A binder for this site on an Actinomycetes nitroreductase had to satisfy two kinds of chemistry. The largely helical surface offered leucines and aromatic rings, which favor burial, alongside arginines, whose charges need water or polar partners. All structures and changes in binding described here were computed rather than measured.

Target sequence: MPMARKRPSLAQRVLAAPTLLYRAGLGWLMTERYLMIEHTGRRTGLTRRTIVECLQKTPEGGVIVASALGTKGAWFINITDSGKARIHHGRRRYDATVKVVPPHEKAAPLTAFSAAHPTAARLYARRFRAAGEPGTTTLADYPDQVVLVEFRPGRG

Starting minibinder, 87 residues: MSEEKILFKEVLKENEEVIKEENENSEKLLKAKRIIMKGIWEMDSEEDLDEVAKLIRDTFEKYGLSKEEIEYLGEVMISGLIAAVHF

Structure prediction before any mutation:
Amino acid sequence: MPMARKRPSLAQRVLAAPTLLYRAGLGWLMTERYLMIEHTGRRTGLTRRTIVECLQKTPEGGVIVASALGTKGAWFINITDSGKARIHHGRRRYDATVKVVPPHEKAAPLTAFSAAHPTAARLYARRFRAAGEPGTTTLADYPDQVVLVEFRPGRG
Amino acid sequence: MSEEKILFKEVLKENEEVIKEENENSEKLLKAKRIIMKGIWEMDSEEDLDEVAKLIRDTFEKYGLSKEEIEYLGEVMISGLIAAVHF
Repeated sequence: MPMARKRPSLAQRVLAAPTLLYRAGLGWLMTERYLMIEHTGRRTGLTRRTIVECLQKTPEGGVIVASALGTKGAWFINITDSGKARIHHGRRRYDATVKVVPPHEKAAPLTAFSAAHPTAARLYARRFRAAGEPGTTTLADYPDQVVLVEFRPGRG
Repeated sequence: MSEEKILFKEVLKENEEVIKEENENSEKLLKAKRIIMKGIWEMDSEEDLDEVAKLIRDTFEKYGLSKEEIEYLGEVMISGLIAAVHF
């Protein structure tokens, strides 16, 4: 986080959240639920870091995550351009290849996440819906609005 | 009003709506959440991290939040913030 800026952006404040949780004694919330994607800025060549929620751990040892901004999100653009990312998840750190999850494979991870973390799923669903909709729906109700990415360790 | 301030207010409102919908007695959760989110918003530098972390701990103690309530607020605040920055 740059110390020279007048005020940190909202994104910079969110990136400080893991440190805040650890210093507040809540670091256990960051163990398996969240992960960090290291990706290379397409225009700048600089390493960038983004915190996302882990929707599912895969049998191959990787993860599935959601891109809340779909194909317009900066990290999504960068990792699909390069085809790779470095993943920090719990104690693991690994290089990964990238697969955009095809539509017919989205339901299982979205359903599993929504069942395991219903409050988080409702929060994400509300962000996708635009207007004051009931809070009883979940992320699994909006599969077409969610781009999912699988990170696979190593070269596949 | 800056675009980020407008977004932050939207995130706060959405988080509060979910808290109210999921909890019959939401008042202390909402009060605690508002104090913590204000501290996060007002953080100006990395030097403020210890102060904001202390604010978080003191707020949990002030309102006597159970472990389950602390876990709940952590999920609401972190997931809501992550969703907000991905747009």

Every swap was made in the binder, and each mutant was compared with its parent, the best design up to that point.

## Mutant 1

With Leu49 to Tyr, the mutant was predicted to roughly match the parent as a binder. On binder helix 3, leucine had rested against target Leu20, while tyrosine also reached Ala16, Thr19 and Arg23. The broader coverage brought no clear advantage, and the swap was not kept.

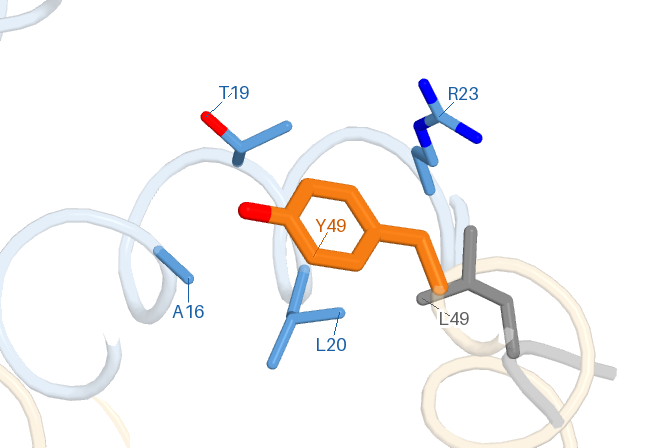
Leu49 to Tyr near target Ala16, Thr19, Leu20 and Arg23, with the old side chain gray, the new one orange and target residues blue. In every panel, a dashed line is a polar contact in that particular model; the text counts only contacts that most of the models share.

## Mutant 2

Glu14 to Asp with Met43 to Pro was annotated as strongly reducing predicted affinity. Glu14, on binder helix 1, had lain against target Arg126 and formed a salt bridge with Arg127. The binder's loop residue Met43 had touched target Arg13. The mutant could not be placed reliably. Proline may have distorted the loop, but the two swaps were not separated.

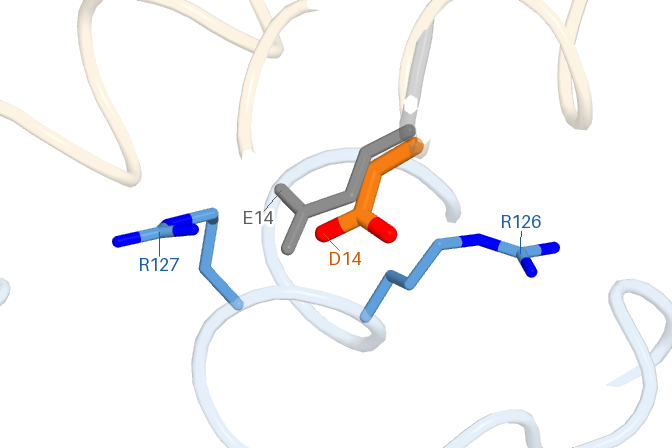
Glu14 to Asp, laid onto the parent's pose, with target Arg126 and Arg127.

## Mutant 3

For Leu49 to Tyr with His86 to Asn, the computed binding call was weaker than the parent. Leu49 had contacted target Leu20, and His86, on binder helix 4, had contacted target Ala68. No dependable pose emerged. Since the tyrosine alone had been neutral, suspicion fell on the asparagine.

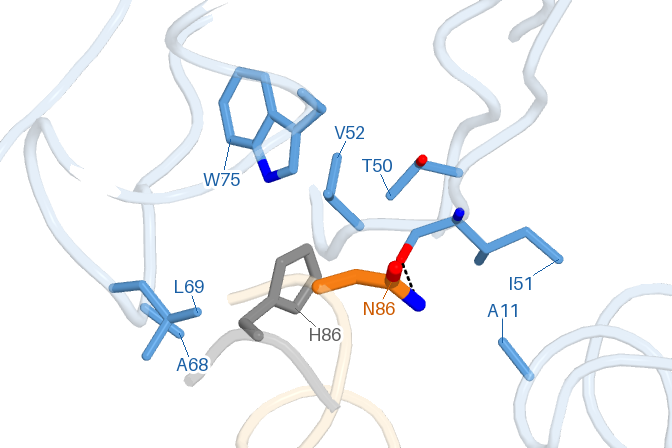
His86 to Asn, with target residues including Ile51, Val52, Ala68 and Trp75.

## Mutant 4

Following His86 to Asn alone, the complex showed severely impaired binding in the prediction. The new contacts were uncertain, but this swap was sufficient for a loss. Asparagine can form hydrogen bonds, yet it probably lacked the reach and flat ring that histidine offered beside target Ala68.

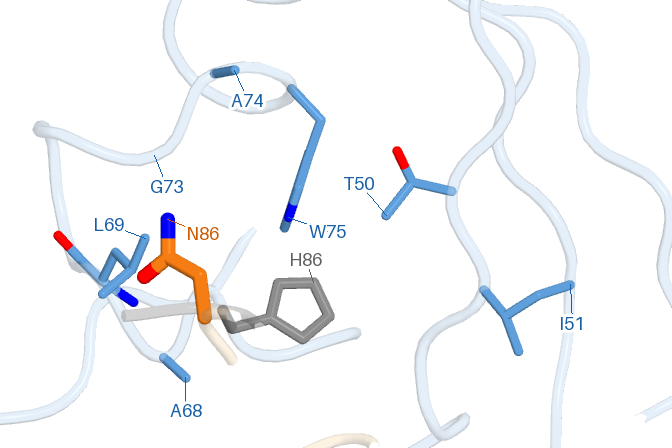
His86 to Asn, superimposed on the parent's pose, near target Ile51, Ala68 and Trp75.

## Mutant 5

Swapping Asp44 to Glu was expected to give a binder about equal to the parent. This binder loop residue only grazed target Lys6, Arg7 and Pro8, and glutamate also brushed Arg5. Keeping the charge at such a peripheral spot apparently changed little, so the parent stayed.

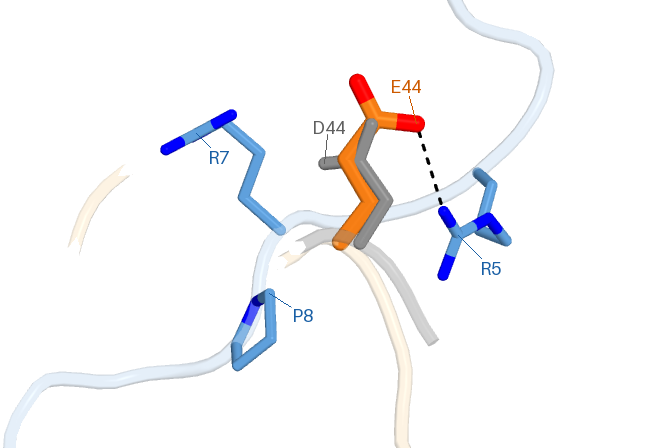
Asp44 to Glu beside target Arg5, Arg7 and Pro8.

## Mutant 6

The prediction marked Glu17 to Arg with Gly80 to Ala as sharply lowering affinity. Binder Glu17 had formed a salt bridge with target Arg126, while Gly80, on binder helix 4, had skimmed target Leu123. Charge repulsion was a plausible cause, although without a trustworthy pose, crowding by the new methyl group could not be excluded.

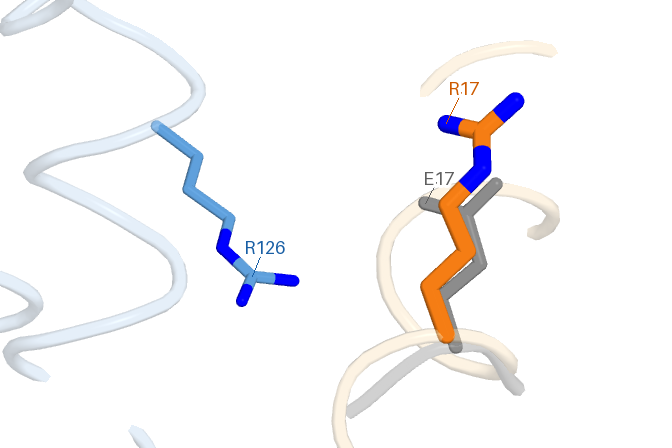
Glu17 to Arg with target Arg126.

## Mutant 7

For Glu14 to Lys with Glu17 to Ala, modelled binding was weakened relative to the parent. These helix 1 glutamates had paired with target Arg127 and Arg126, respectively. The mutant's placement was unresolved, but reversing one charge and deleting the other presumably reduced attraction to the arginines.

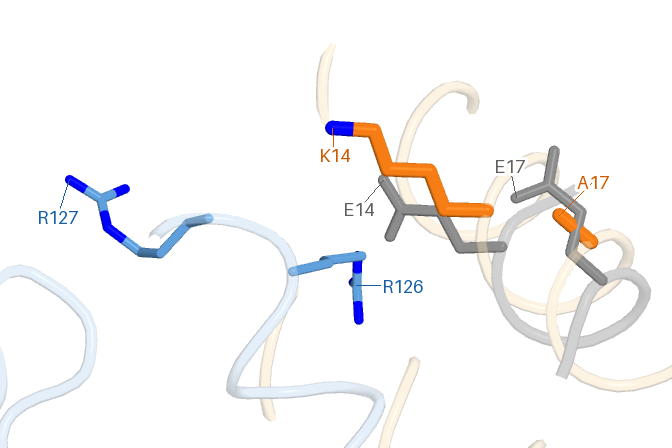
Glu14 to Lys and Glu17 to Ala with target Arg126 and Arg127.

## Mutant 8

After Glu21 to Tyr, predicted binding was greatly impaired. Glu21, further along binder helix 1, had also formed a salt bridge with target Arg126. No convincing arrangement was found for the mutant, so either the lost charge or the added bulk could have been responsible.

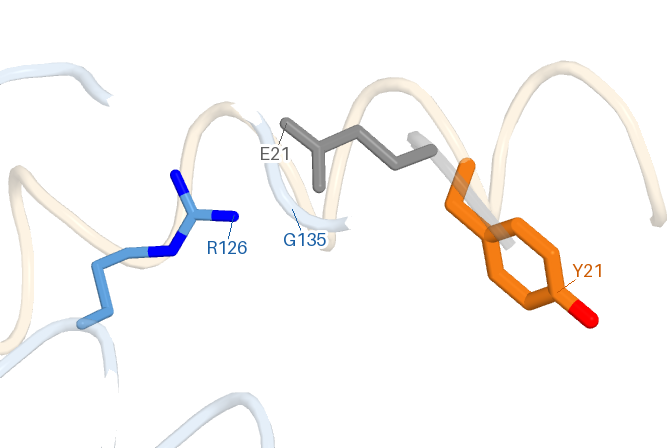
Glu21 to Tyr, overlaid on the parent's pose, with target Arg126 and Gly135.

## Mutant 9

With Val52 to Ala, the parent was roughly matched in predicted binding. Valine on binder helix 3 had packed against target Leu20, which alanine hardly reached. That contact seemed to contribute little, and the swap was not carried forward.

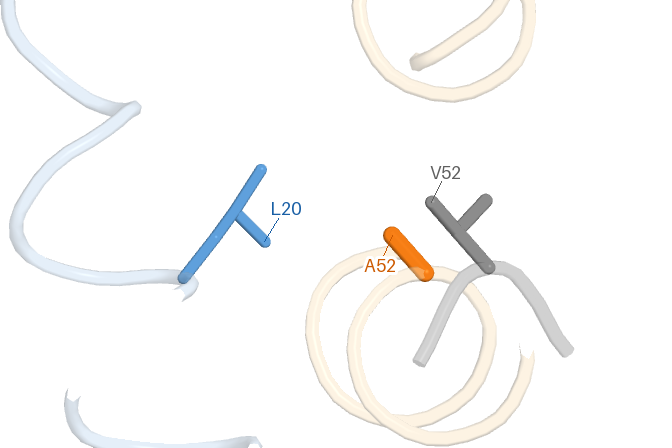
Val52 to Ala beside target Leu20.

## Mutant 10

Glu4 to Asp with Asp44 to Glu was computed to be about affinity-neutral. Early in binder helix 1, Glu4 had touched target Ser9, whereas aspartate met Leu10 and hydrogen-bonded to its backbone. Binder residue 44 remained peripheral. Both swaps conserved charge, perhaps explaining the tolerance, and neither was kept.

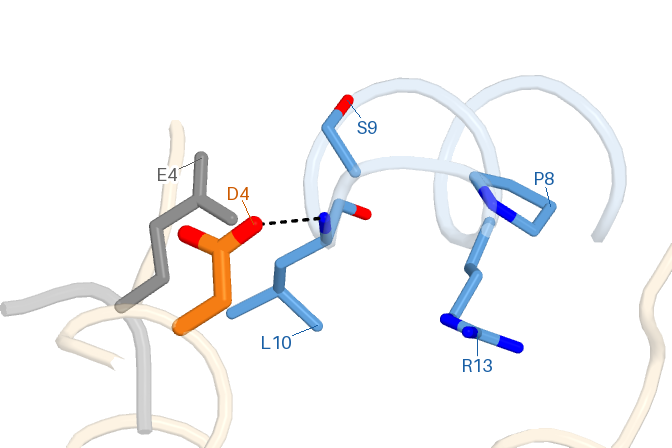
Glu4 to Asp with target Pro8, Ser9, Leu10 and Arg13.

## Mutant 11

For Glu14 to Asp with Asn15 to Met, the predicted binding call was greatly improved, and this mutant became the parent. The shorter acid retained the salt bridge to target Arg127 and packing against Arg126. Its helix 1 neighbor at position 15 only grazed target Leu123, before and after.

Elsewhere, binder Glu4 gained a hydrogen bond to the backbone of target Leu10, and the backbone of binder Met43 gained one to target Arg13, while some helix 4 contacts disappeared. Both bonds had also appeared in neutral mutants, so the contacts did not explain the large gain. Methionine favors helices more than asparagine does and may have steadied helix 1, but neither swap was tested alone.

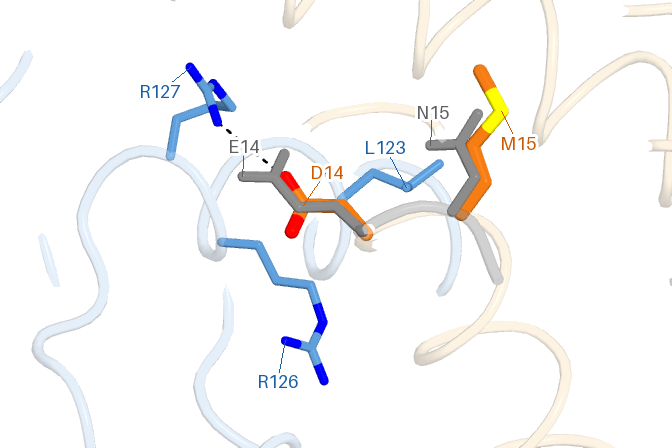
Glu14 to Asp and Asn15 to Met with target Leu123, Arg126 and Arg127.

## Mutant 12

Following Glu4 to Leu and Ile70 to Tyr, the modelled complex bound far more weakly. Leucine touched target Leu10 and Ala11 but could not supply glutamate's hydrogen bond to the Leu10 backbone. On binder helix 4, residue 70 traded target Trp28 for Leu26 and Leu29. The backbone of binder Ile40 also lost its bond to target Arg13. Either swap could have caused the decline.

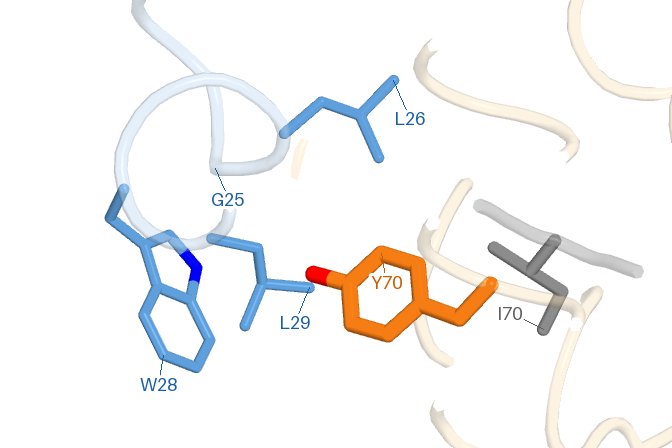
Ile70 to Tyr with target Gly25, Leu26, Trp28 and Leu29.

## Mutant 13

Leu81 to Trp left the parent as much the better predicted binder. On binder helix 4, leucine had lightly brushed target Leu10 and Val14, whereas tryptophan pressed against Val14 and Ala17. Other binder residues lost contacts with target Leu10, Arg13 and Trp28, suggesting that the large ring had shifted the surrounding interface.

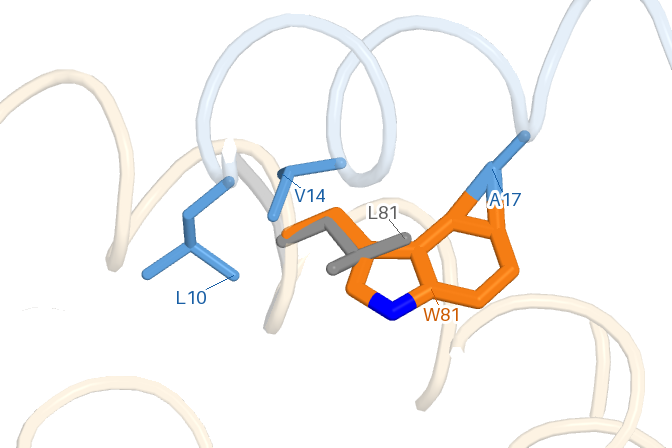
Leu81 to Trp with target Leu10, Val14 and Ala17.

## Mutant 14

Leu49 to Tyr, made on the current parent, was annotated as enhancing predicted affinity and was carried forward. Leucine had contacted target Leu20 and Arg23, and the ring extended this to Ala16 and Thr19. Binder Met43 gained packing against target Leu20, and the backbone of binder His86 bonded to target Ser67.

Wider coverage of the target helix may have helped. However, tyrosine had reached the same residues in mutant 1 without benefit, so its value apparently depended on the background containing binder Asp14 and Met15.

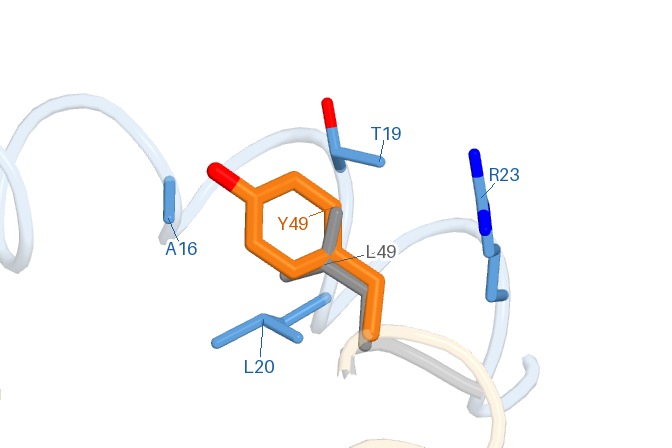
Leu49 to Tyr with target Ala16, Thr19, Leu20 and Arg23.

## Mutant 15

For Leu7 to Trp with Asp14 to Ser, computed binding fell below the parent's. On binder helix 1, tryptophan made fuller contact with target Leu10. Serine hydrogen-bonded to target Arg126 but gave up the salt bridge to Arg127, and binder Glu10 lost its bridge to that arginine too. The lost charge pairing may have outweighed the added packing.

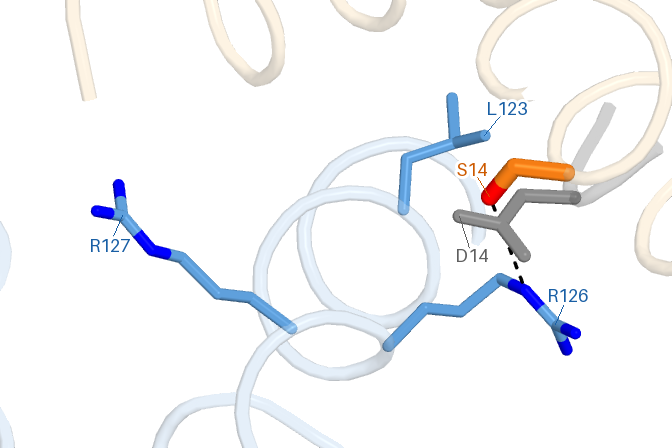
Asp14 to Ser with target Leu123, Arg126 and Arg127.

## Mutant 16

After Glu4 to Tyr, the complex showed much poorer predicted binding. Glutamate had touched target Ser9 and bonded to the Leu10 backbone, while tyrosine lay against Ala11, Val14 and Leu15 instead. Backbone bonds from binder Ile40 and Met43 to target Arg13 also vanished. Together with the aspartate and leucine mutants, this suggested that a compact polar anchor suited position 4 better than hydrophobic bulk.

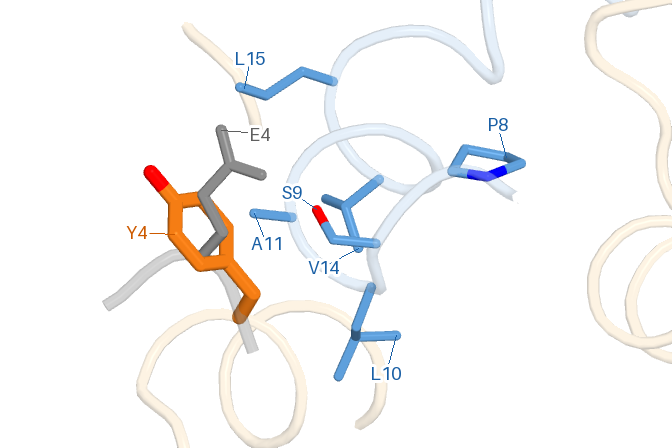
Glu4 to Tyr with target residues including Ser9, Leu10, Ala11, Val14 and Leu15.

## Mutant 17

With Val11 to Tyr and Ile56 to Tyr, the parent was expected to remain the far better binder. Binder position 11, on helix 1, stayed at the fringe of target Arg127, while position 56, on helix 3, switched from target Ala24 to Leu21. Binder Glu10 and Ile40 lost their polar links to target Arg127 and Arg13, respectively. Added bulk may have disturbed the fit, though neither tyrosine could be singled out.

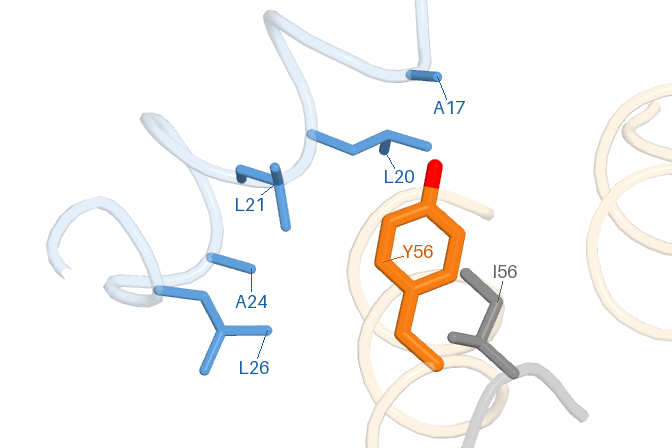
Ile56 to Tyr with target Ala17, Leu20, Leu21, Ala24 and Leu26.

## The resulting design

The best design was mutant 14, carrying Glu14 to Asp, Asn15 to Met and Leu49 to Tyr. It was predicted to bind far better than the start, with a confidently modelled interface.

Final sequence: MSEEKILFKEVLKDMEEVIKEENENSEKLLKAKRIIMKGIWEMDSEEDYDEVAKLIRDTFEKYGLSKEEIEYLGEVMISGLIAAVHF

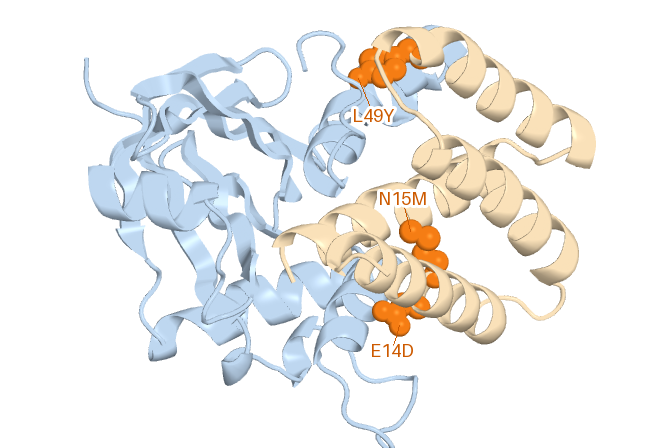
The whole final complex, with the target pale blue, the binder pale orange and side chains that differ from the start as orange spheres.

The predictions favored an acidic face on binder helix 1, where Glu10 and Asp14 paired with target Arg127, Glu17 with target Arg126, and Glu22 with target Arg122. Binder Asp14 was favored together with Met15. Binder position 4 accepted either acid, and Glu21 seemed worth keeping, although its final contact was with target Gly135.

On binder helix 3, the preferred design spread Tyr49 across the surface around target Leu20. On helix 4, histidine was favored at position 86, where it ended up against target Val52 and Trp75 and hydrogen-bonded to Trp75 and the Ile51 backbone. Binder Ile82 and Phe87 supplied hydrophobic packing around target Tyr124, though neither was varied.

The predictions disfavored mutants that removed or reversed helix 1's negative charges, shortened His86 to Asn, or put large rings at binder positions 4 or 81. Proline at 43 and tyrosine at 11, 56 or 70 were also suspect, but appeared only in paired swaps. Extra packing was favored only where the polar anchors survived.